# Mutating a minibinder against a bacterial ABC-2 type transport system ATP-binding protein

Target sequence: MDQPVIQTLQLDHQFGKHKVLQQVSLNMPKGSIYGFLGPNGAGKTTTIRLLLGLLKPTQGEVLLFNESLSTHRIPMLQKIGSLIEMPSLYLHLTGRENLRNACILRNIPYAKIDEVLALVRLTKDANRKVKEYSLGMKQRLGLAIALLPDPSLLILDEPTNGLDPNGIIEMRELLKQLNRERGISIFISSHLLSEMEKVATHIGIIHHGRMMFQGTLQELQSLKVNGAYLQVDCSDQERAVQIFTRESGLVMLNGSGFKLPYQSKEHVAQLIQTLVREKIDVYQVQVNGNDLENLFLYLTEKQAS

Starting binder sequence: MKPVYTLEKEDEYIHIFAFPIPDEEDEDEPLYYQLAVSRQPKGSEDFSFSEAKNYVDTEEEVEEKAKELKERFKKYLEE

Structure prediction before any mutation:
Amino acid sequence: MDQPVIQTLQLDHQFGKHKVLQQVSLNMPKGSIYGFLGPNGAGKTTTIRLLLGLLKPTQGEVLLFNESLSTHRIPMLQKIGSLIEMPSLYLHLTGRENLRNACILRNIPYAKIDEVLALVRLTKDANRKVKEYSLGMKQRLGLAIALLPDPSLLILDEPTNGLDPNGIIEMRELLKQLNRERGISIFISSHLLSEMEKVATHIGIIHHGRMMFQGTLQELQSLKVNGAYLQVDCSDQERAVQIFTRESGLVMLNGSGFKLPYQSKEHVAQLIQTLVREKIDVYQVQVNGNDLENLFLYLTEKQAS
Amino acid sequence: MKPVYTLEKEDEYIHIFAFPIPDEEDEDEPLYYQLAVSRQPKGSEDFSFSEAKNYVDTEEEVEEKAKELKERFKKYLEE
């Protein structure tokens, strides 16, 4: 049985009477890249703050490295690199000077500076003022600072948020390289399923403070197939819906057309043949996998049944 | 909050802060303390902080750790 690097035991948390987390049980395997998915406001940042000891849970427990955070807080936090929110960098200082400041503060040898610069691909820009850095360069510098103490676990809050497409690709490849080459366990929050599918080995999905899914990426991909839907844009959507009254899960769209659960290529062909026979024009046929919102709806319906 | 120590160099101030991390069950006692540094250019009204991961459990430890950080930054300024 693998020992998890992060485990939570039925975490509850509230601010006043507002319940933010309800019975959240995380299980992140050592050596994994764990994508923690949810819409903004779902409890991702609160969860991260609990994992980092910046909040004390209302109920439940956080275990890091198989030990309770409540009893060994400071030694555990020293094994963790984190990047929460936009990095707080000294814009008037160079990248190297920012790293040197962090080394002084954390009592880390300056020899680490060139190593982390190379890891995040900032060596040639190290002597430029950070005010001249792009947002992607600033994020990579923040990650370099997090890497200075040689952590075994990284906890990253929305690390690609706000980056252009090239910056997102660069960050994703860097995280995969750190995981593969250094064995660092990486916990990433995101609201973008498509991005996590490209980097994560494991996925947790949180919605309204509750875990809706936790498992391998392969397990999630199996659910996406089962939650796929067919969307048809057509003339006379009211008549189309009436023709297909026996189809389970059919929903009229705002605008024109309808959608229903995807079954097979053969079922799609039968639907289209019926529409054509009934003189309903078909403008577009699309099979959609799950985006995060549709996956939440699918998972919510499964739990209710 | 006021800095615990401030050091001065030609073009900037270096401020050392101690931030209490709140304990929701005890409004009068923090869960622990986080030490942080701000590098402020002279003429600027804005502060920036780095996340320091430099923690202590008690108020007494804050004074000891802050003094240690002060001496590290004094040595750095002499270089």

However plausible they look, all structures and binding effects here are computed predictions, not measurements.

## Tyr32→Asp + Glu51→Trp

The binder's Tyr32, on strand 3, hydrogen-bonds to the backbone of target Gly53 and rests against target Arg73. Its loop residue Glu51 only grazes target Ser82 and Ile84.

The pair is predicted to be harmless but no improvement, so the starting design remains the reference, the best design so far. Asp32 forms a salt bridge with target Arg73 and Trp51 brushes target Leu105, while packing against target Leu54 and Lys56 is lost elsewhere. Gains and losses may simply cancel.

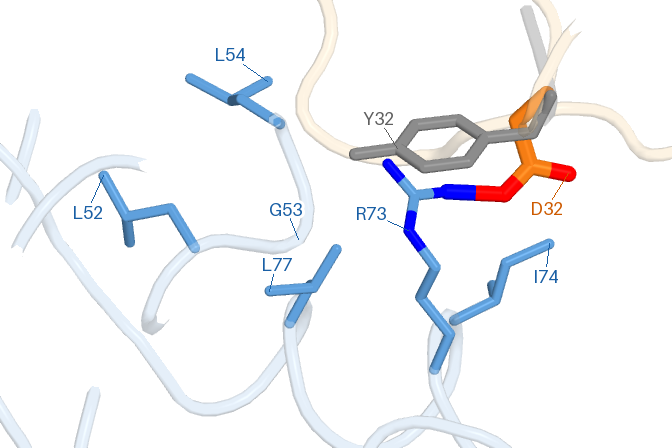
Tyr32→Asp near target Gly53 and Arg73, with the old side chain gray, the new one orange and target residues blue. Here and below, any dashes link polar atoms that lie close in one sampled model; some don't hold up in repeat predictions, and the text doesn't count them.

## Ser50→Val

Ser50, in a binder loop, lies against target Tyr90 and hydrogen-bonds to it through both backbone and side chain.

This candidate is predicted to bind far more weakly and is dropped. It cannot be placed reliably on the target, so there are no new contacts to inspect. A branched, nonpolar side chain may be a poor fit here.

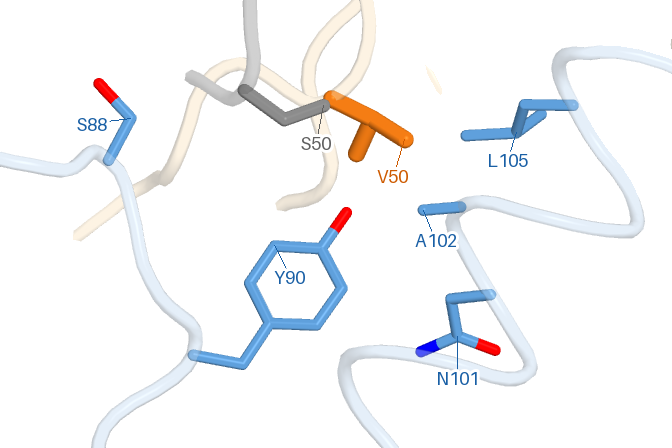
Ser50→Val beside target Ser88, Tyr90 and Asn101.

## Ser50→Ile + Asp57→Trp

The serine next to target Tyr90 changes again, along with binder Asp57, a loop residue salt-bridged to target Arg73.

The candidate underperforms badly in silico and is discarded, its binding position uncertain. Isoleucine is branched and greasy like valine, which suggests the same problem, although Trp57 could contribute.

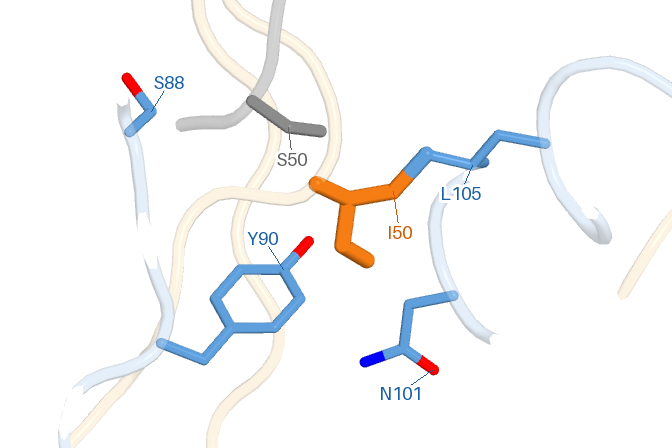
Ser50→Ile with target Ser88, Tyr90 and Leu105.

## Arg39→Phe + Ala52→Gly

On binder strand 4, Arg39 lies along target Tyr90 and Leu93 and hydrogen-bonds to target Asn101. The binder's loop residue Ala52 touches target Leu105, and its backbone bonds to target Arg106.

Together the mutations are predicted to diminish binding sharply, and neither is kept. No dependable complex emerges. Phenylalanine cannot supply arginine's hydrogen bond, and glycine may loosen the loop, so either could be responsible.

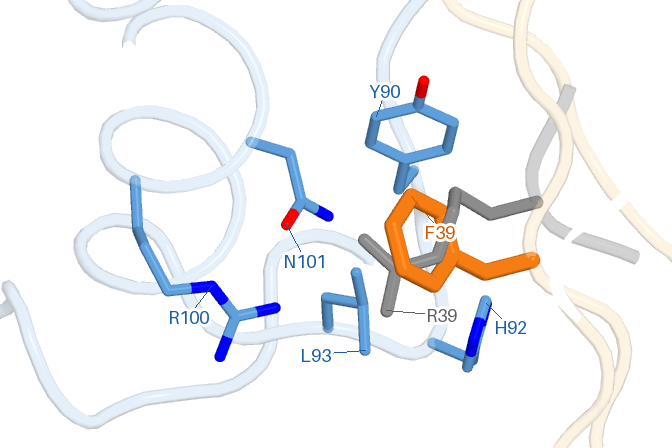
Arg39→Phe among target Tyr90, Leu93 and Asn101.

## Leu31→Lys + Arg39→Met

Leu31, on binder strand 3, leans on target Lys56 and makes a backbone hydrogen bond to target Arg73. It changes together with Arg39, the partner of target Asn101.

This combination is predicted to be very harmful and is set aside. Its placement is unresolved, but methionine lacks arginine's polar tip, and the new lysine might repel target Lys56.

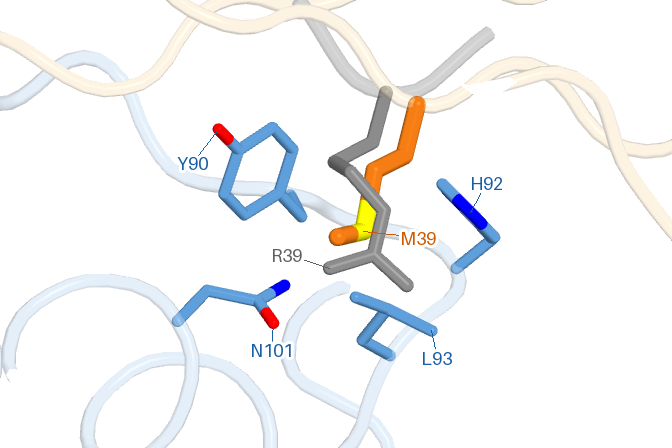
Arg39→Met near target Tyr90, His92, Leu93 and Asn101.

## Ala36→Pro + Ser50→Asn

Both positions lie in binder loops. Ala36 has no lasting contact with the target, whereas Ser50 hydrogen-bonds to target Tyr90.

The candidate is predicted to bind more tightly and becomes the reference. Pro36 makes no persistent contact either. Asn50 still touches target Tyr90 but without serine's hydrogen bonds, and binder Arg39 loses its packing against target Asn101.

These contacts do not explain the gain. Proline may stiffen its loop, or polar asparagine may suit the site. Losing serine's bonds is evidently tolerable here, so valine and isoleucine more likely suffer from their shape or greasiness.

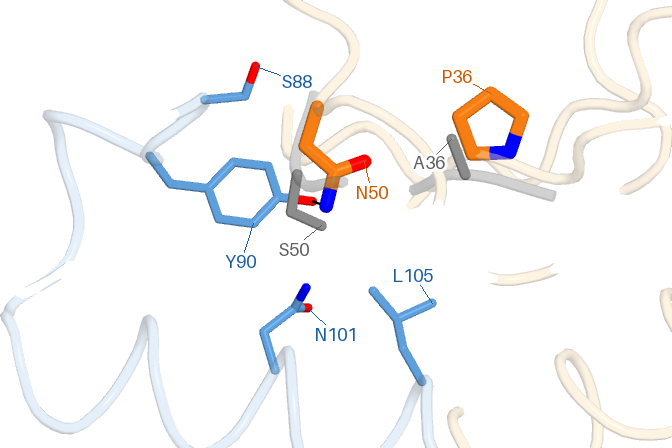
Ala36→Pro + Ser50→Asn, shown with target Ser88, Tyr90 and Asn101.

## Asp57→Lys

This mutation reverses the charge of the binder loop residue that pairs with target Arg73.

It is predicted to be harmless, and the reference stays. The salt bridge disappears and Lys57 only skims target Ile74. That bridge probably contributes little, as is common for charge pairs exposed to water.

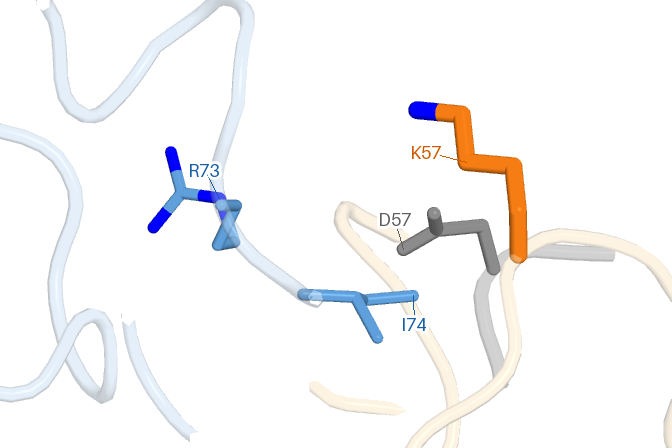
Asp57→Lys beside target Arg73 and Ile74.

## Tyr55→Lys

Tyr55, on binder strand 5, sits against Ile74 and Leu77 of a target helix.

Lysine is predicted to diminish binding greatly and is rejected. No trustworthy arrangement of the two chains is found. Losing the ring could matter, as could bringing a positive charge close to target Arg73.

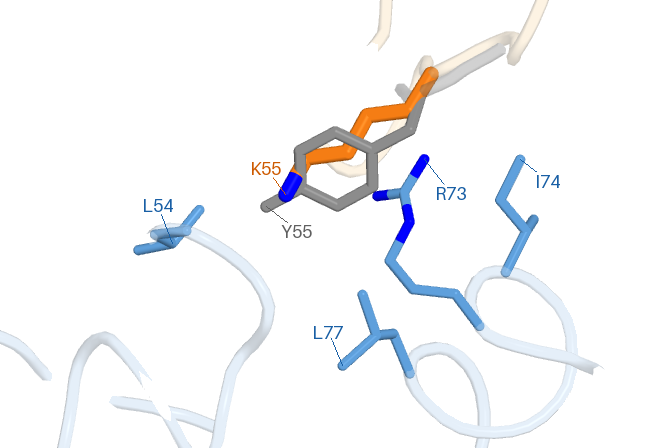
Tyr55→Lys laid onto the earlier design's pose, near target Arg73, Ile74 and Leu77.

## Tyr55→Leu

The same tyrosine, which covers target Ile74 and Leu77, now gives way to a smaller, uncharged side chain.

Predicted binding is about unchanged, so the reference keeps tyrosine. Leu55 makes only glancing contact with target Arg73, Ile74 and Leu77, while binder Tyr32 gains a hydrogen bond to the backbone of target Leu54. The ring seems dispensable, which points to charge as lysine's problem.

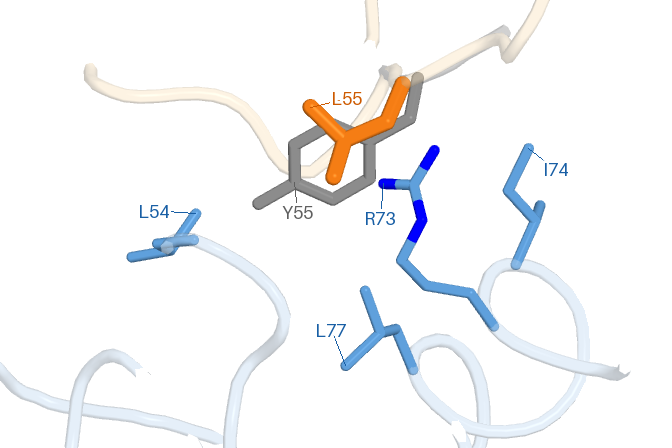
Tyr55→Leu with target Leu54, Arg73, Ile74 and Leu77.

## Glu12→Gly + Leu69→Met

Glu12, on binder strand 2, hydrogen-bonds to target His92. Leu69, in the binder's helix, meets target Leu105.

In silico, this candidate underperforms by a wide margin and is dropped. It has no well-defined binding mode. Glycine removes a hydrogen-bonding group and may destabilize the strand, while flexible methionine may fit less snugly; the two effects cannot be separated.

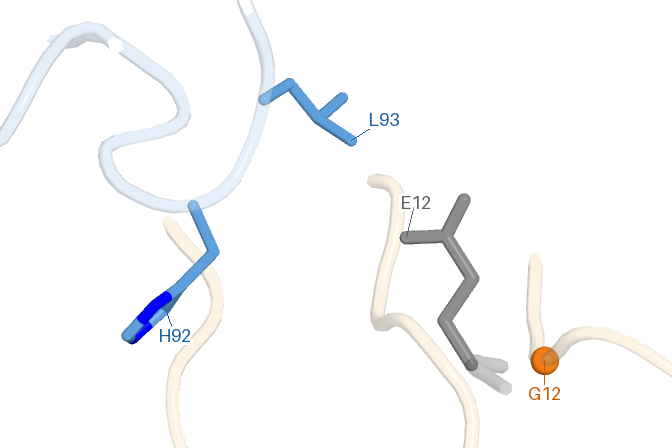
Glu12→Gly next to target His92 and Leu93.

## Arg72→Leu + Glu79→Met

From the binder's helix, Arg72 hydrogen-bonds to the backbone of target Ile104 and Leu105 and lies against target Asn107. The binder's last residue, Glu79, forms a salt bridge with target Arg100.

Much weaker binding is predicted, and the reference stands. Leu72 scarcely reaches target Ile104, and Met79 holds no steady contact. Arginine probably caps the carbonyls exposed at the end of a target helix, which leucine cannot do, though the lost bridge may also count.

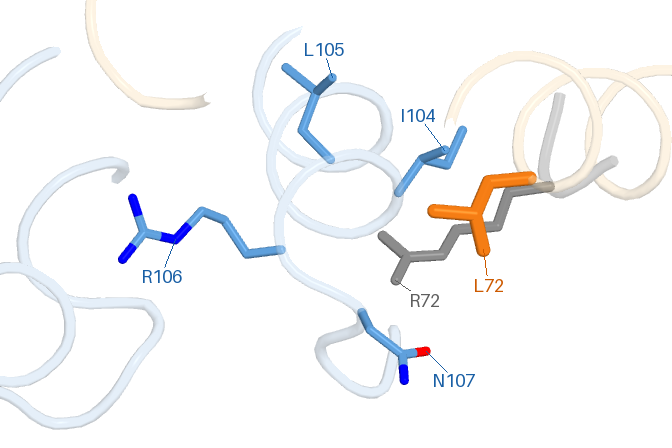
Arg72→Leu facing target Ile104, Leu105 and Asn107.

## Asp23→Ser + Arg72→Leu

Binder Arg72, with its bonds to the target backbone, is now replaced alongside Asp23, a binder loop residue salt-bridged to target Lys56.

This pair is also predicted to be very harmful and is not kept. Ser23 has no stable partner, and Leu72 again just grazes target Ile104. The shared mutation makes Arg72 the likely key, but each candidate also loses a salt bridge.

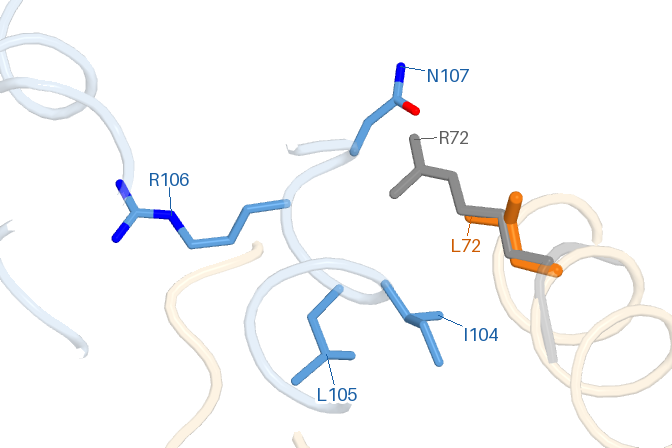
Arg72→Leu alongside target residues Ile104 through Asn107.

## Glu24→Arg + Arg72→Tyr

The binder's loop residue Glu24 lightly touches target Gln14 and Phe15. Binder Arg72, bonded to the backbone of target Ile104 and Leu105, becomes aromatic this time.

The candidate is predicted to bind far more weakly and is discarded. Its position on the target is unclear. Tyrosine presumably cannot reproduce arginine's charged, multi-pronged hold on the carbonyls.

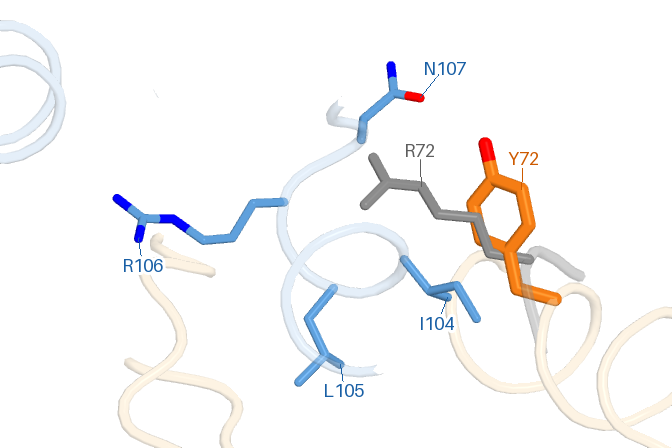
Arg72→Tyr near target Ile104, Leu105 and Asn107.

## Glu24→Arg + Phe73→Tyr

Binder Glu24, at the fringe near target Gln14 and Phe15, changes together with Phe73, a binder helix residue nestled against target Asn101, Ile104 and Leu105.

The pair is predicted to boost binding, and both mutations enter the reference. Arg24 has no lasting target contact. Tyr73 stays against target Asn101 and Ile104 and adds hydrogen bonds to that asparagine's backbone and side chain. Elsewhere, binder Leu31 gains packing with target Arg73, and binder Asp57 trades its salt bridge for contact with target Ile74.

The added hydroxyl is the likeliest source of the gain, though it is not tested alone. Since Arg24 is tolerated here, the previous candidate's loss probably comes from replacing Arg72.

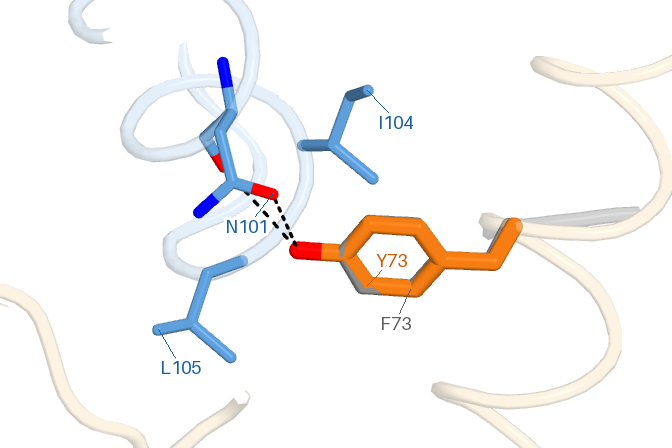
Phe73→Tyr with target Asn101, Ile104 and Leu105.

## Tyr55→Glu

In the current reference, binder Tyr55 rests on target Ile74.

Glutamate is predicted to be helpful and is carried forward. Glu55 keeps that contact, and a nearby binder loop engages further: Phe49 forms a backbone-to-backbone hydrogen bond with target Leu89, Asn50 touches the same leucine, and Glu51 meets target Leu83.

A negative charge may suit the neighborhood of target Arg73 and Arg106, although no salt bridge from Glu55 appears. That reading also fits the earlier predictions, where leucine is harmless and lysine harmful.

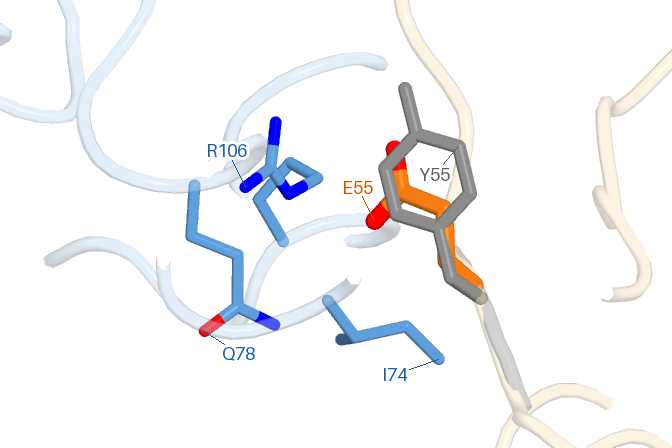
Tyr55→Glu near target Ile74, Gln78 and Arg106.

## Glu24→Arg + Ala36→Pro + Ser50→Asn + Tyr55→Glu + Phe73→Tyr

The best design overall carries these mutations. It far outperforms the starting design in silico, and its interface is predicted with confidence.

Final binder sequence: MKPVYTLEKEDEYIHIFAFPIPDREDEDEPLYYQLPVSRQPKGSEDFSFNEAKNEVDTEEEVEEKAKELKERYKKYLEE

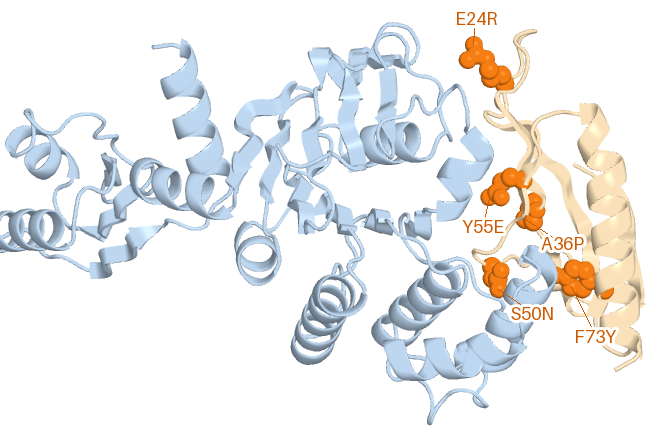
The whole final complex, with the target pale blue, the binder pale orange and side chains that differ from the start as orange spheres.

## What this target wants from a binder

The predictions favor a binder that grips the target helix around Asn101, Ile104 and Leu105 with both packing and hydrogen bonds. On the binder, that means arginine at 72 to reach backbone carbonyls and tyrosine at 73 to offer a ring with a polar tip, flanked by Leu69 and Tyr76.

Along the target loop from Ser88 to Leu93, they favor backbone hydrogen bonds from binder Val37, Phe49 and Glu51, and a small polar residue at binder position 50. In the final design this is asparagine, introduced with Pro36, and it hydrogen-bonds to target Asn98. Binder Arg39 and Glu12 look worth keeping, though both are changed only in pairs. At binder position 55, glutamate is preferred, and tyrosine or leucine is acceptable.

The predictions argue against branched nonpolar residues at binder position 50, lysine at 55 and, probably, replacing Arg72. The salt bridge from binder Asp57 to target Arg73 appears expendable.